# Sequence changes in a minibinder against a STAS domain-containing protein

The target was a STAS domain-containing protein from Planctomycetia.

Target sequence: MTSEDRNSGRPAVTVLRPGEQFASLFENDLDAAGLSVDYVRTLEPPRLVLDLVHVRFIGSAFLGRCVLLQKTLRARGGELRLSGLNSFGSTALSIAGLDQVIPVFATCEQAVASLG

Starting binder sequence: NSYFEMKNSKNFKKFWREILELAEEGLIRAELEDMGDYYLIRVYEPGSDDPEIFIVKKPKKNQ

All structures and binding outcomes described here were predicted by computer, not measured.

## Round 1

The starting binder, the first parent sequence, received K14R and I28R. K14, in helix 1, grazed target S87, while the loop residue I28 rested on target F26. The variant ranked lower and was discarded. It could not be placed reliably on the target, but a charged arginine may be a poor substitute for isoleucine beside an aromatic ring.

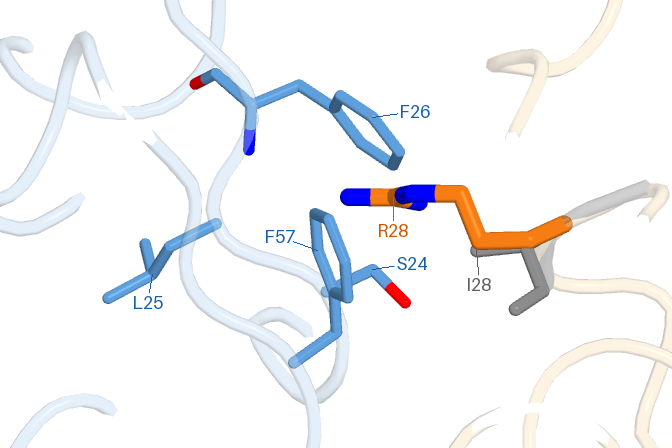
I28R overlaid on the parent pose near target F26 and F57, with the old side chain gray, the new one orange and target residues blue. Here and below, any dashes link polar atoms that lie close in one sampled model; the text counts only contacts that most of the models share.

## Round 2

F15L shrank a helix residue lying against target F88 and T91, and I28S altered the loop contact with target F26. Predicted affinity fell, and the pose was uncertain. Both changes removed nonpolar surface, a plausible cause of the decline.

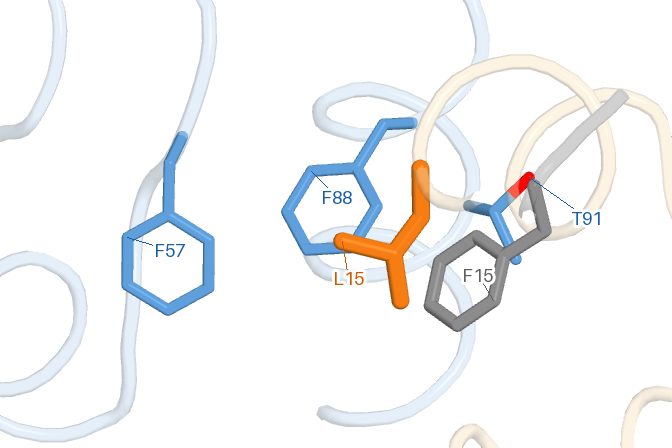
F15L superimposed on the parent pose beside target F57, F88 and T91.

## Round 3

E18L, L27T and E52D were made together. Binder E18 had touched target F88, and binder L27 target A23. E52, in strand 4, had met target F57 and G59 and hydrogen-bonded to target S60. The design ranked worse. No dependable geometry emerged, although the shorter aspartate may have struggled to reach its hydrogen-bond partner.

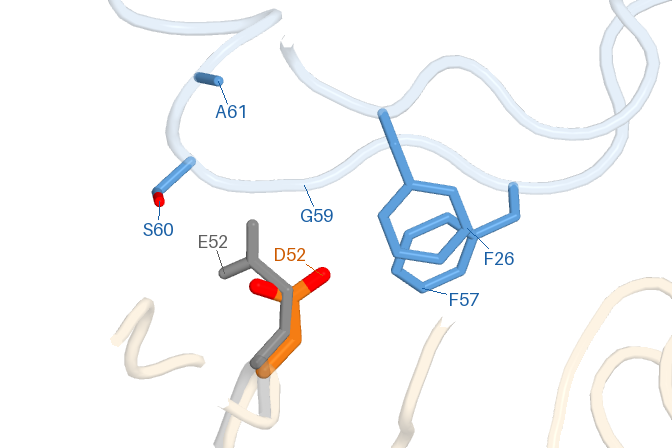
E52D overlaid on the parent pose near target F57, G59 and S60.

## Round 4

E25D shortened the binder's salt-bridge partner for target R56, while E45Y replaced a loop glutamate lying on target F26, close to the like-charged target D29. The modelled interaction got weaker. With the pose unresolved, the cause remained unclear, but removing that charge was not enough in this combination.

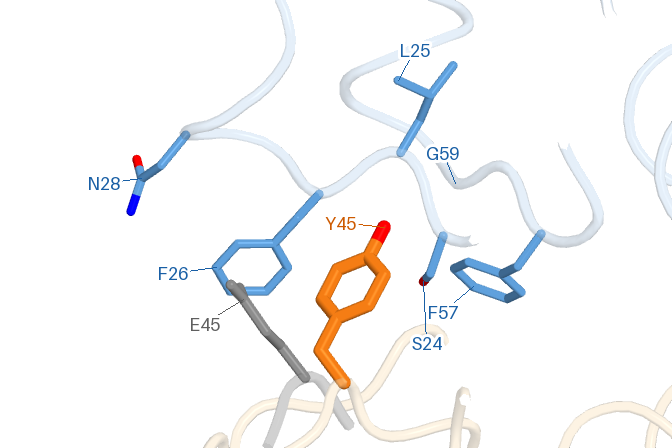
E45Y with target S24, F26, N28 and F57.

## Round 5

I19Y changed a single helix residue in contact with target F88. The variant ranked lower, leaving the starting binder as the parent sequence. Its placement was unreliable; tyrosine may have been too bulky or too polar for this site.

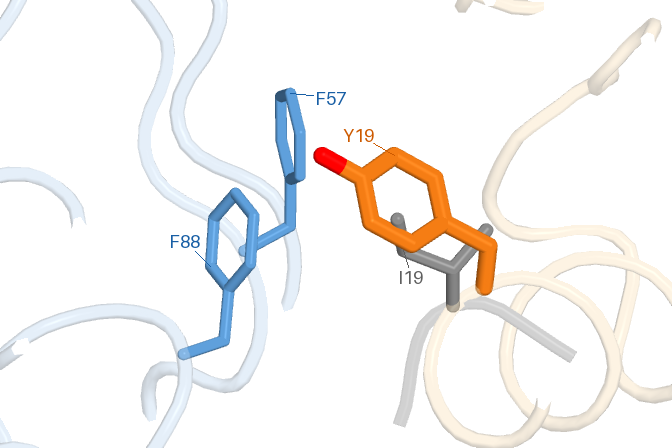
I19Y beside target F57 and F88.

## Round 6

This round combined K7R, L27E and E45P. Binder K7 had no consistent target contact, whereas L27 touched target A23 and E45 lay against target F26. The modelled interface improved, and the variant became the parent sequence.

Binder E27 formed a salt bridge with target R56 and a hydrogen bond to target S24. P45 retained the contact with target F26, and R7 brushed target I95. The pose also shifted, bringing binder F15 onto target A92 and I95 and letting K14 hydrogen-bond to target T91, although F4 and E52 lost some packing. Adding an acid near target R56 while removing one near target D29 probably improved the charge match, but no change was tested alone.

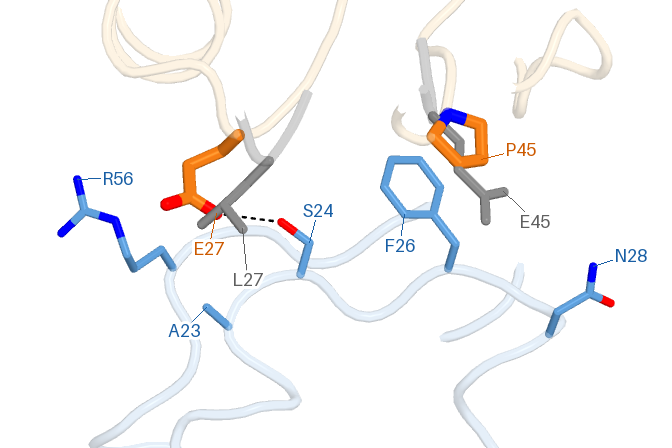
L27E and E45P with target A23, S24, F26 and R56.

## Round 7

F15Y, E25D and I28V came next. F15 had contacted target F88, T91, A92 and I95, E25 had paired with target R56, and I28 had touched target F26 and F57. Predicted affinity fell sharply, and no reliable pose remained. Although each change was conservative, together they may have buried a hydroxyl, strained a salt bridge and loosened the packing.

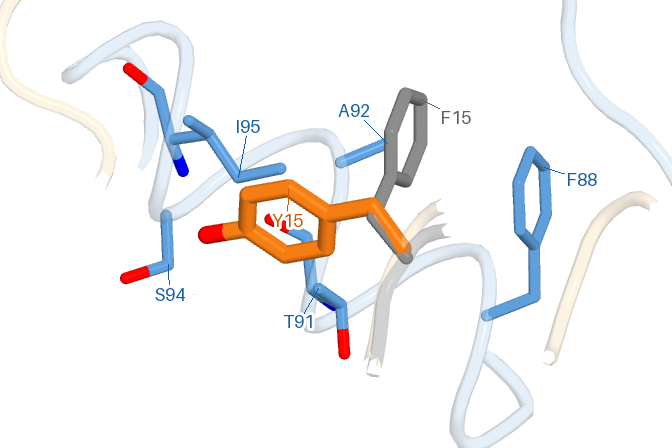
F15Y superimposed on the parent pose near target F88, T91, A92 and I95.

## Round 8

I19L and L22F altered neighbouring turns of the binder helix, where I19 touched target F88 and L22 touched target R56, F57 and F88. The design ranked higher, and both changes were carried forward. L19 now reached target F57 as well, F22 kept its predecessor's partners, and binder F4 gained target V67. A phenyl ring may fit better against the target's aromatic and arginine side chains, though this round did not separate the two changes.

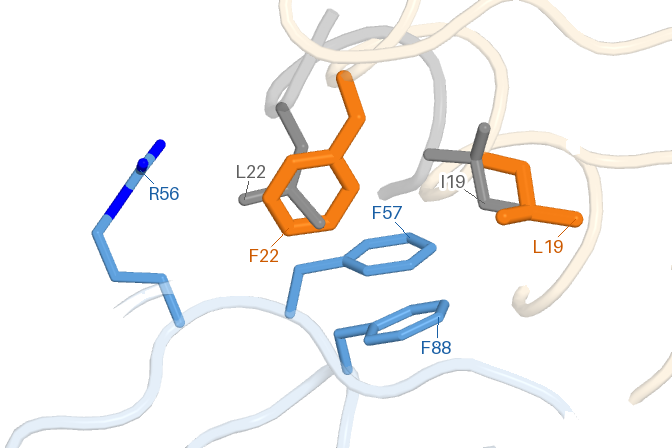
L22F and I19L beside target R56, F57 and F88.

## Round 9

L19T replaced the leucine lying against target F57 and F88, and E27Q neutralised a binder partner of target R56. The modelled interface deteriorated. T19 only grazed target F88, and Q27 made no lasting contact, so the loss of both nonpolar packing and a charge pair was the likely cause.

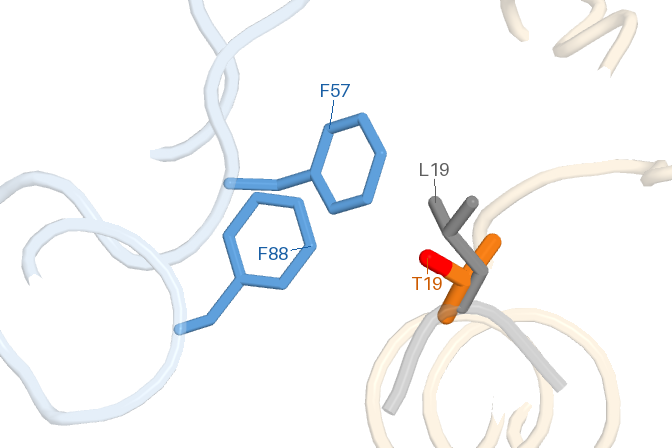
L19T with target F57 and F88.

## Round 10

E18S and E27A removed two binder glutamates. The first had hydrogen-bonded to target S87 and leaned on target F88; the second had paired with target R56. The variant ranked far worse. Its binding mode was uncertain, but serine probably lacked the reach of glutamate, and alanine cannot form a salt bridge.

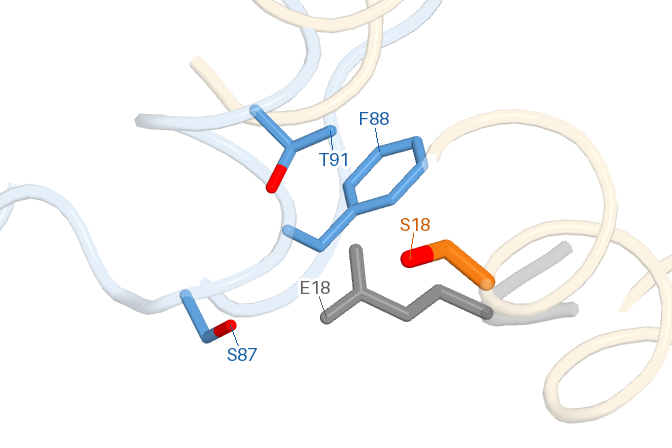
E18S overlaid on the parent pose near target S87, F88 and T91.

## Round 11

M6V shortened a strand 1 residue touching target L63, A92, I95 and A96, while E27R reversed a binder charge paired with target R56. The modelled interaction got much weaker. V6 retained only target I95, and R27 lay against the like-charged target R56. Binder R7 also lost its backbone hydrogen bond to target I95. Repulsion and reduced packing presumably outweighed a new hydrogen bond from binder N11 to target S94.

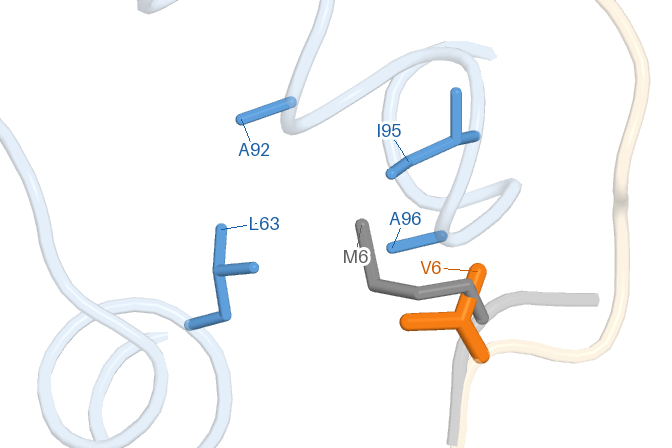
M6V with target L63, A92, I95 and A96.

## Round 12

Y3L, R7W and I28N were introduced together. Y3 had brushed target S60, R7 had shared a backbone hydrogen bond with target I95, and I28 had rested on target F26 and F57. The design ranked far lower and could not be positioned with confidence. A polar asparagine against aromatic rings was one possible cause.

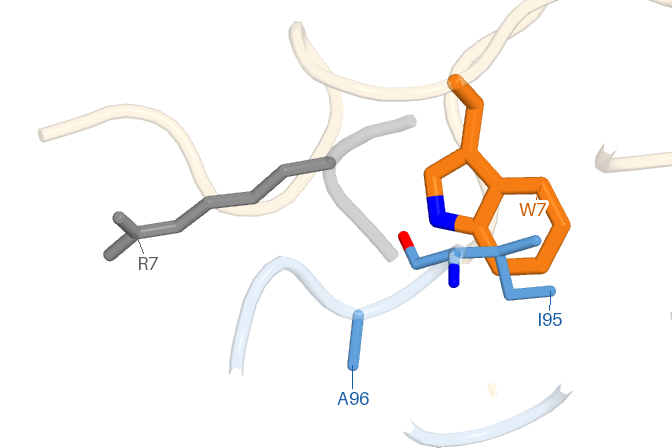
R7W superimposed on the parent pose beside target I95 and A96.

## Round 13

R7L and F12I were combined with I28W. R7 had bonded to target I95 through its backbone, F12 had skimmed the same residue, and I28 had contacted target F26 and F57. Predicted affinity fell steeply. Tryptophan may have overfilled the site, but without a trustworthy pose the contacts offered no explanation.

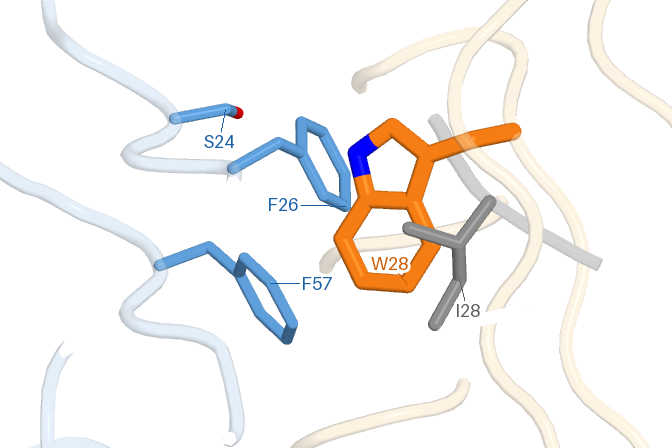
I28W near target S24, F26 and F57.

## Round 14

E52R reversed the charge of a binder residue that touched target F26 and hydrogen-bonded to the backbone of target E27, S60 and A61. This change alone ranked far worse and left the pose undetermined. A carboxylate can accept hydrogen bonds from backbone amides, a role that the longer, positively charged arginine probably could not fill.

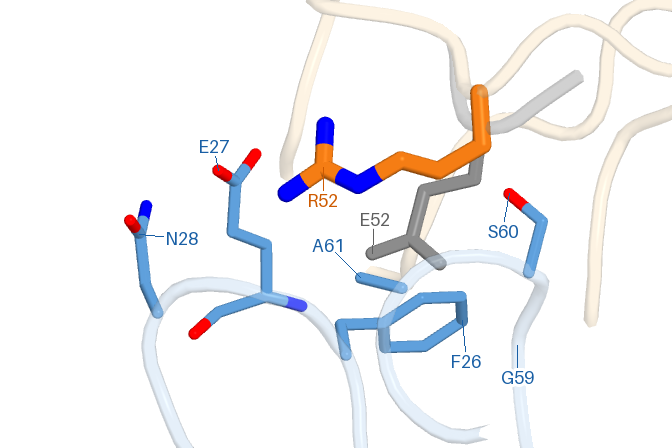
E52R overlaid on the parent pose near target F26, E27, S60 and A61.

## Round 15

N11Q lengthened a helix residue in light contact with target T91, S94 and I95, and F54N replaced a strand 4 ring lying on target G59, S60 and L63. The modelled interface deteriorated severely. No convincing arrangement was found; loss of the ring seemed the likelier cause, though it was not isolated.

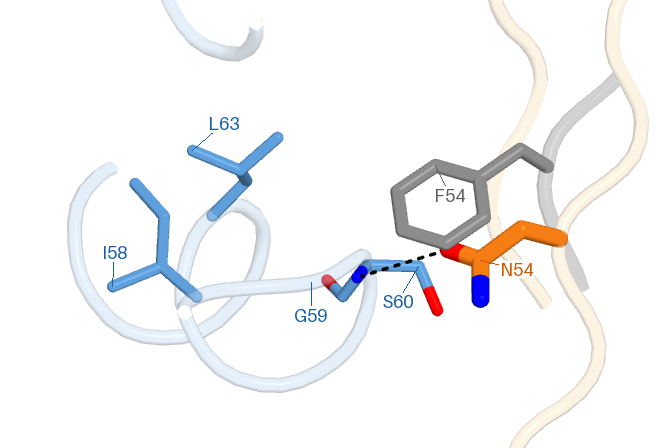
F54N with target G59, S60 and L63.

## Round 16

F4M and R7T both fell in strand 1. F4 had contacted target S60, L63, G64, V67, A96 and L98, and R7 had bonded to the backbone of target I95. The variant ranked lower. M4 kept only target L63 and A96, T7 had no stable contact, and binder M6 and F54 both lost target L63. Flexible methionine apparently filled this site less well than a ring.

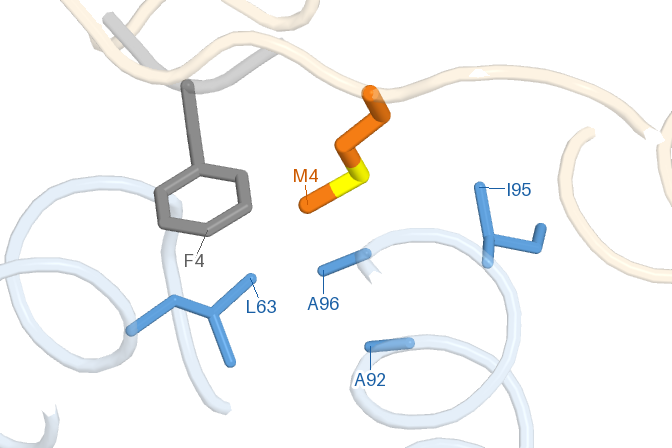
F4M near target L63, A92, I95 and A96, with the parent binder overlaid on the new pose.

## Round 17

N11G removed a side chain that skimmed target T91, S94 and I95, while L19I restored the original residue where leucine had touched target F57 and F88. Predicted affinity rose, making this the parent sequence. G11 lightly touched target T91 and I95, and I19 contacted only target F88. These contacts did not explain the gain, but they suggested that leucine at position 19 was dispensable.

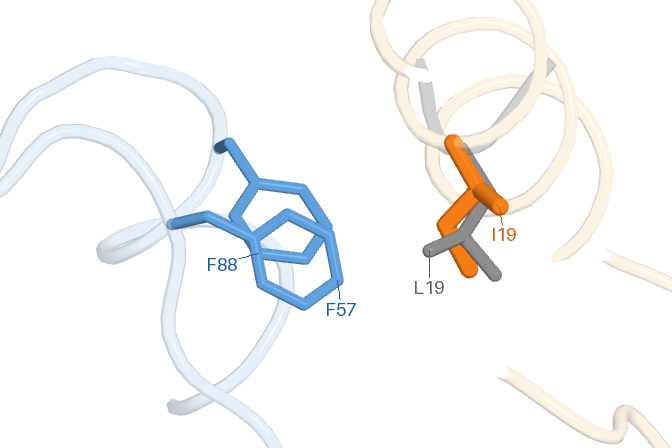
L19I beside target F57 and F88.

## Round 18

N8L changed a loop residue that lay against target I95 and shared a backbone hydrogen bond with it. The design ranked better, and the change was retained. Yet L8 had no persistent target contact, binder M6 lost target L63 and A92, and R7 lost its backbone bond to target I95. The contacts therefore could not account for the improvement; an effect on the binder's own loop was possible.

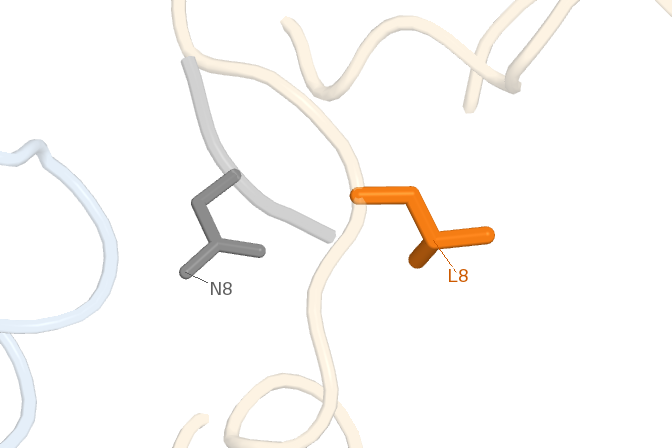
N8L with the parent binder overlaid on the new pose and no target residue near enough to draw.

## Round 19

F4V put a small branched side chain in place of the ring contacting target S60, L63, G64, A96 and L98. The modelled interaction became far weaker, and the change was rejected. V4 reached only target S60 and L63, binder F54 lost target L63, and E18 lost a hydrogen bond to target T91. As with methionine, the likely problem was incomplete filling of a broad, largely nonpolar site.

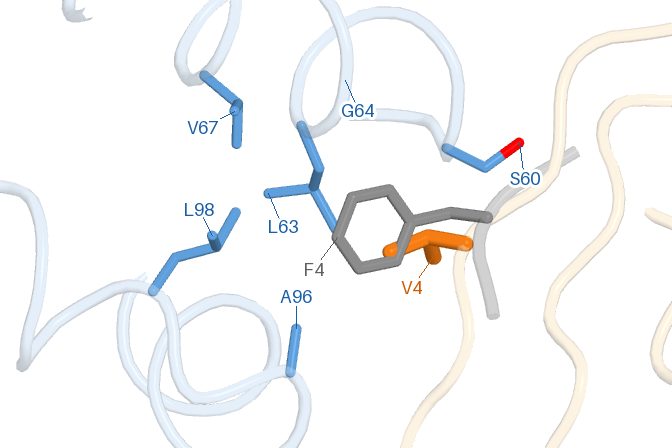
F4V with target S60, L63, G64, A96 and L98.

## What the predictions favored

The best design came from round 18 and ranked far higher than the starting binder. It carried K7R, N8L, N11G, L22F, L27E and E45P, with position 19 back at isoleucine.

Final binder sequence: NSYFEMRLSKGFKKFWREILEFAEEGEIRAELEDMGDYYLIRVYPPGSDDPEIFIVKKPKKNQ

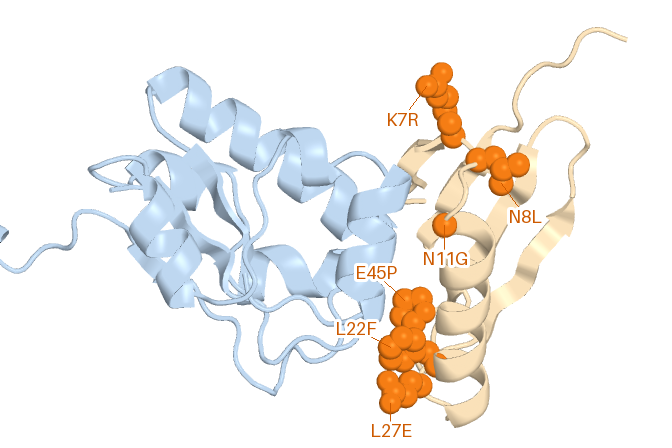
The final complex, with the target pale blue, the binder pale orange and side chains that differ from the start as orange spheres.

The predictions favored a broad nonpolar face on the binder. Phenylalanine at position 4 covered target L63, A96 and L98, with M6 on target I95 and A96 and F54 on target G59, S60 and L63. In the helix, F15, I19 and F22 gathered around target F88, while I28, V43 and P45 met target F26.

Binder glutamates supplied much of the polar recognition. E25 and E27 paired with target R56, E18 hydrogen-bonded to target S87 and T91, and E52 engaged the target backbone. Leucine at position 8 was also favored, as was glycine at 11 alongside I19, for reasons the contacts left open.

Single changes gave the clearest guidance on what to avoid in the binder: valine at 4, tyrosine at 19 and arginine at 52. Combined changes argued more tentatively against replacing F15, I28 or F54, shortening M6, or shortening, neutralising or reversing those glutamates. Overall, predicted binding was best with rings and aliphatic side chains sized to the target's nonpolar patches, and with acids long enough to reach its R56 and exposed backbone.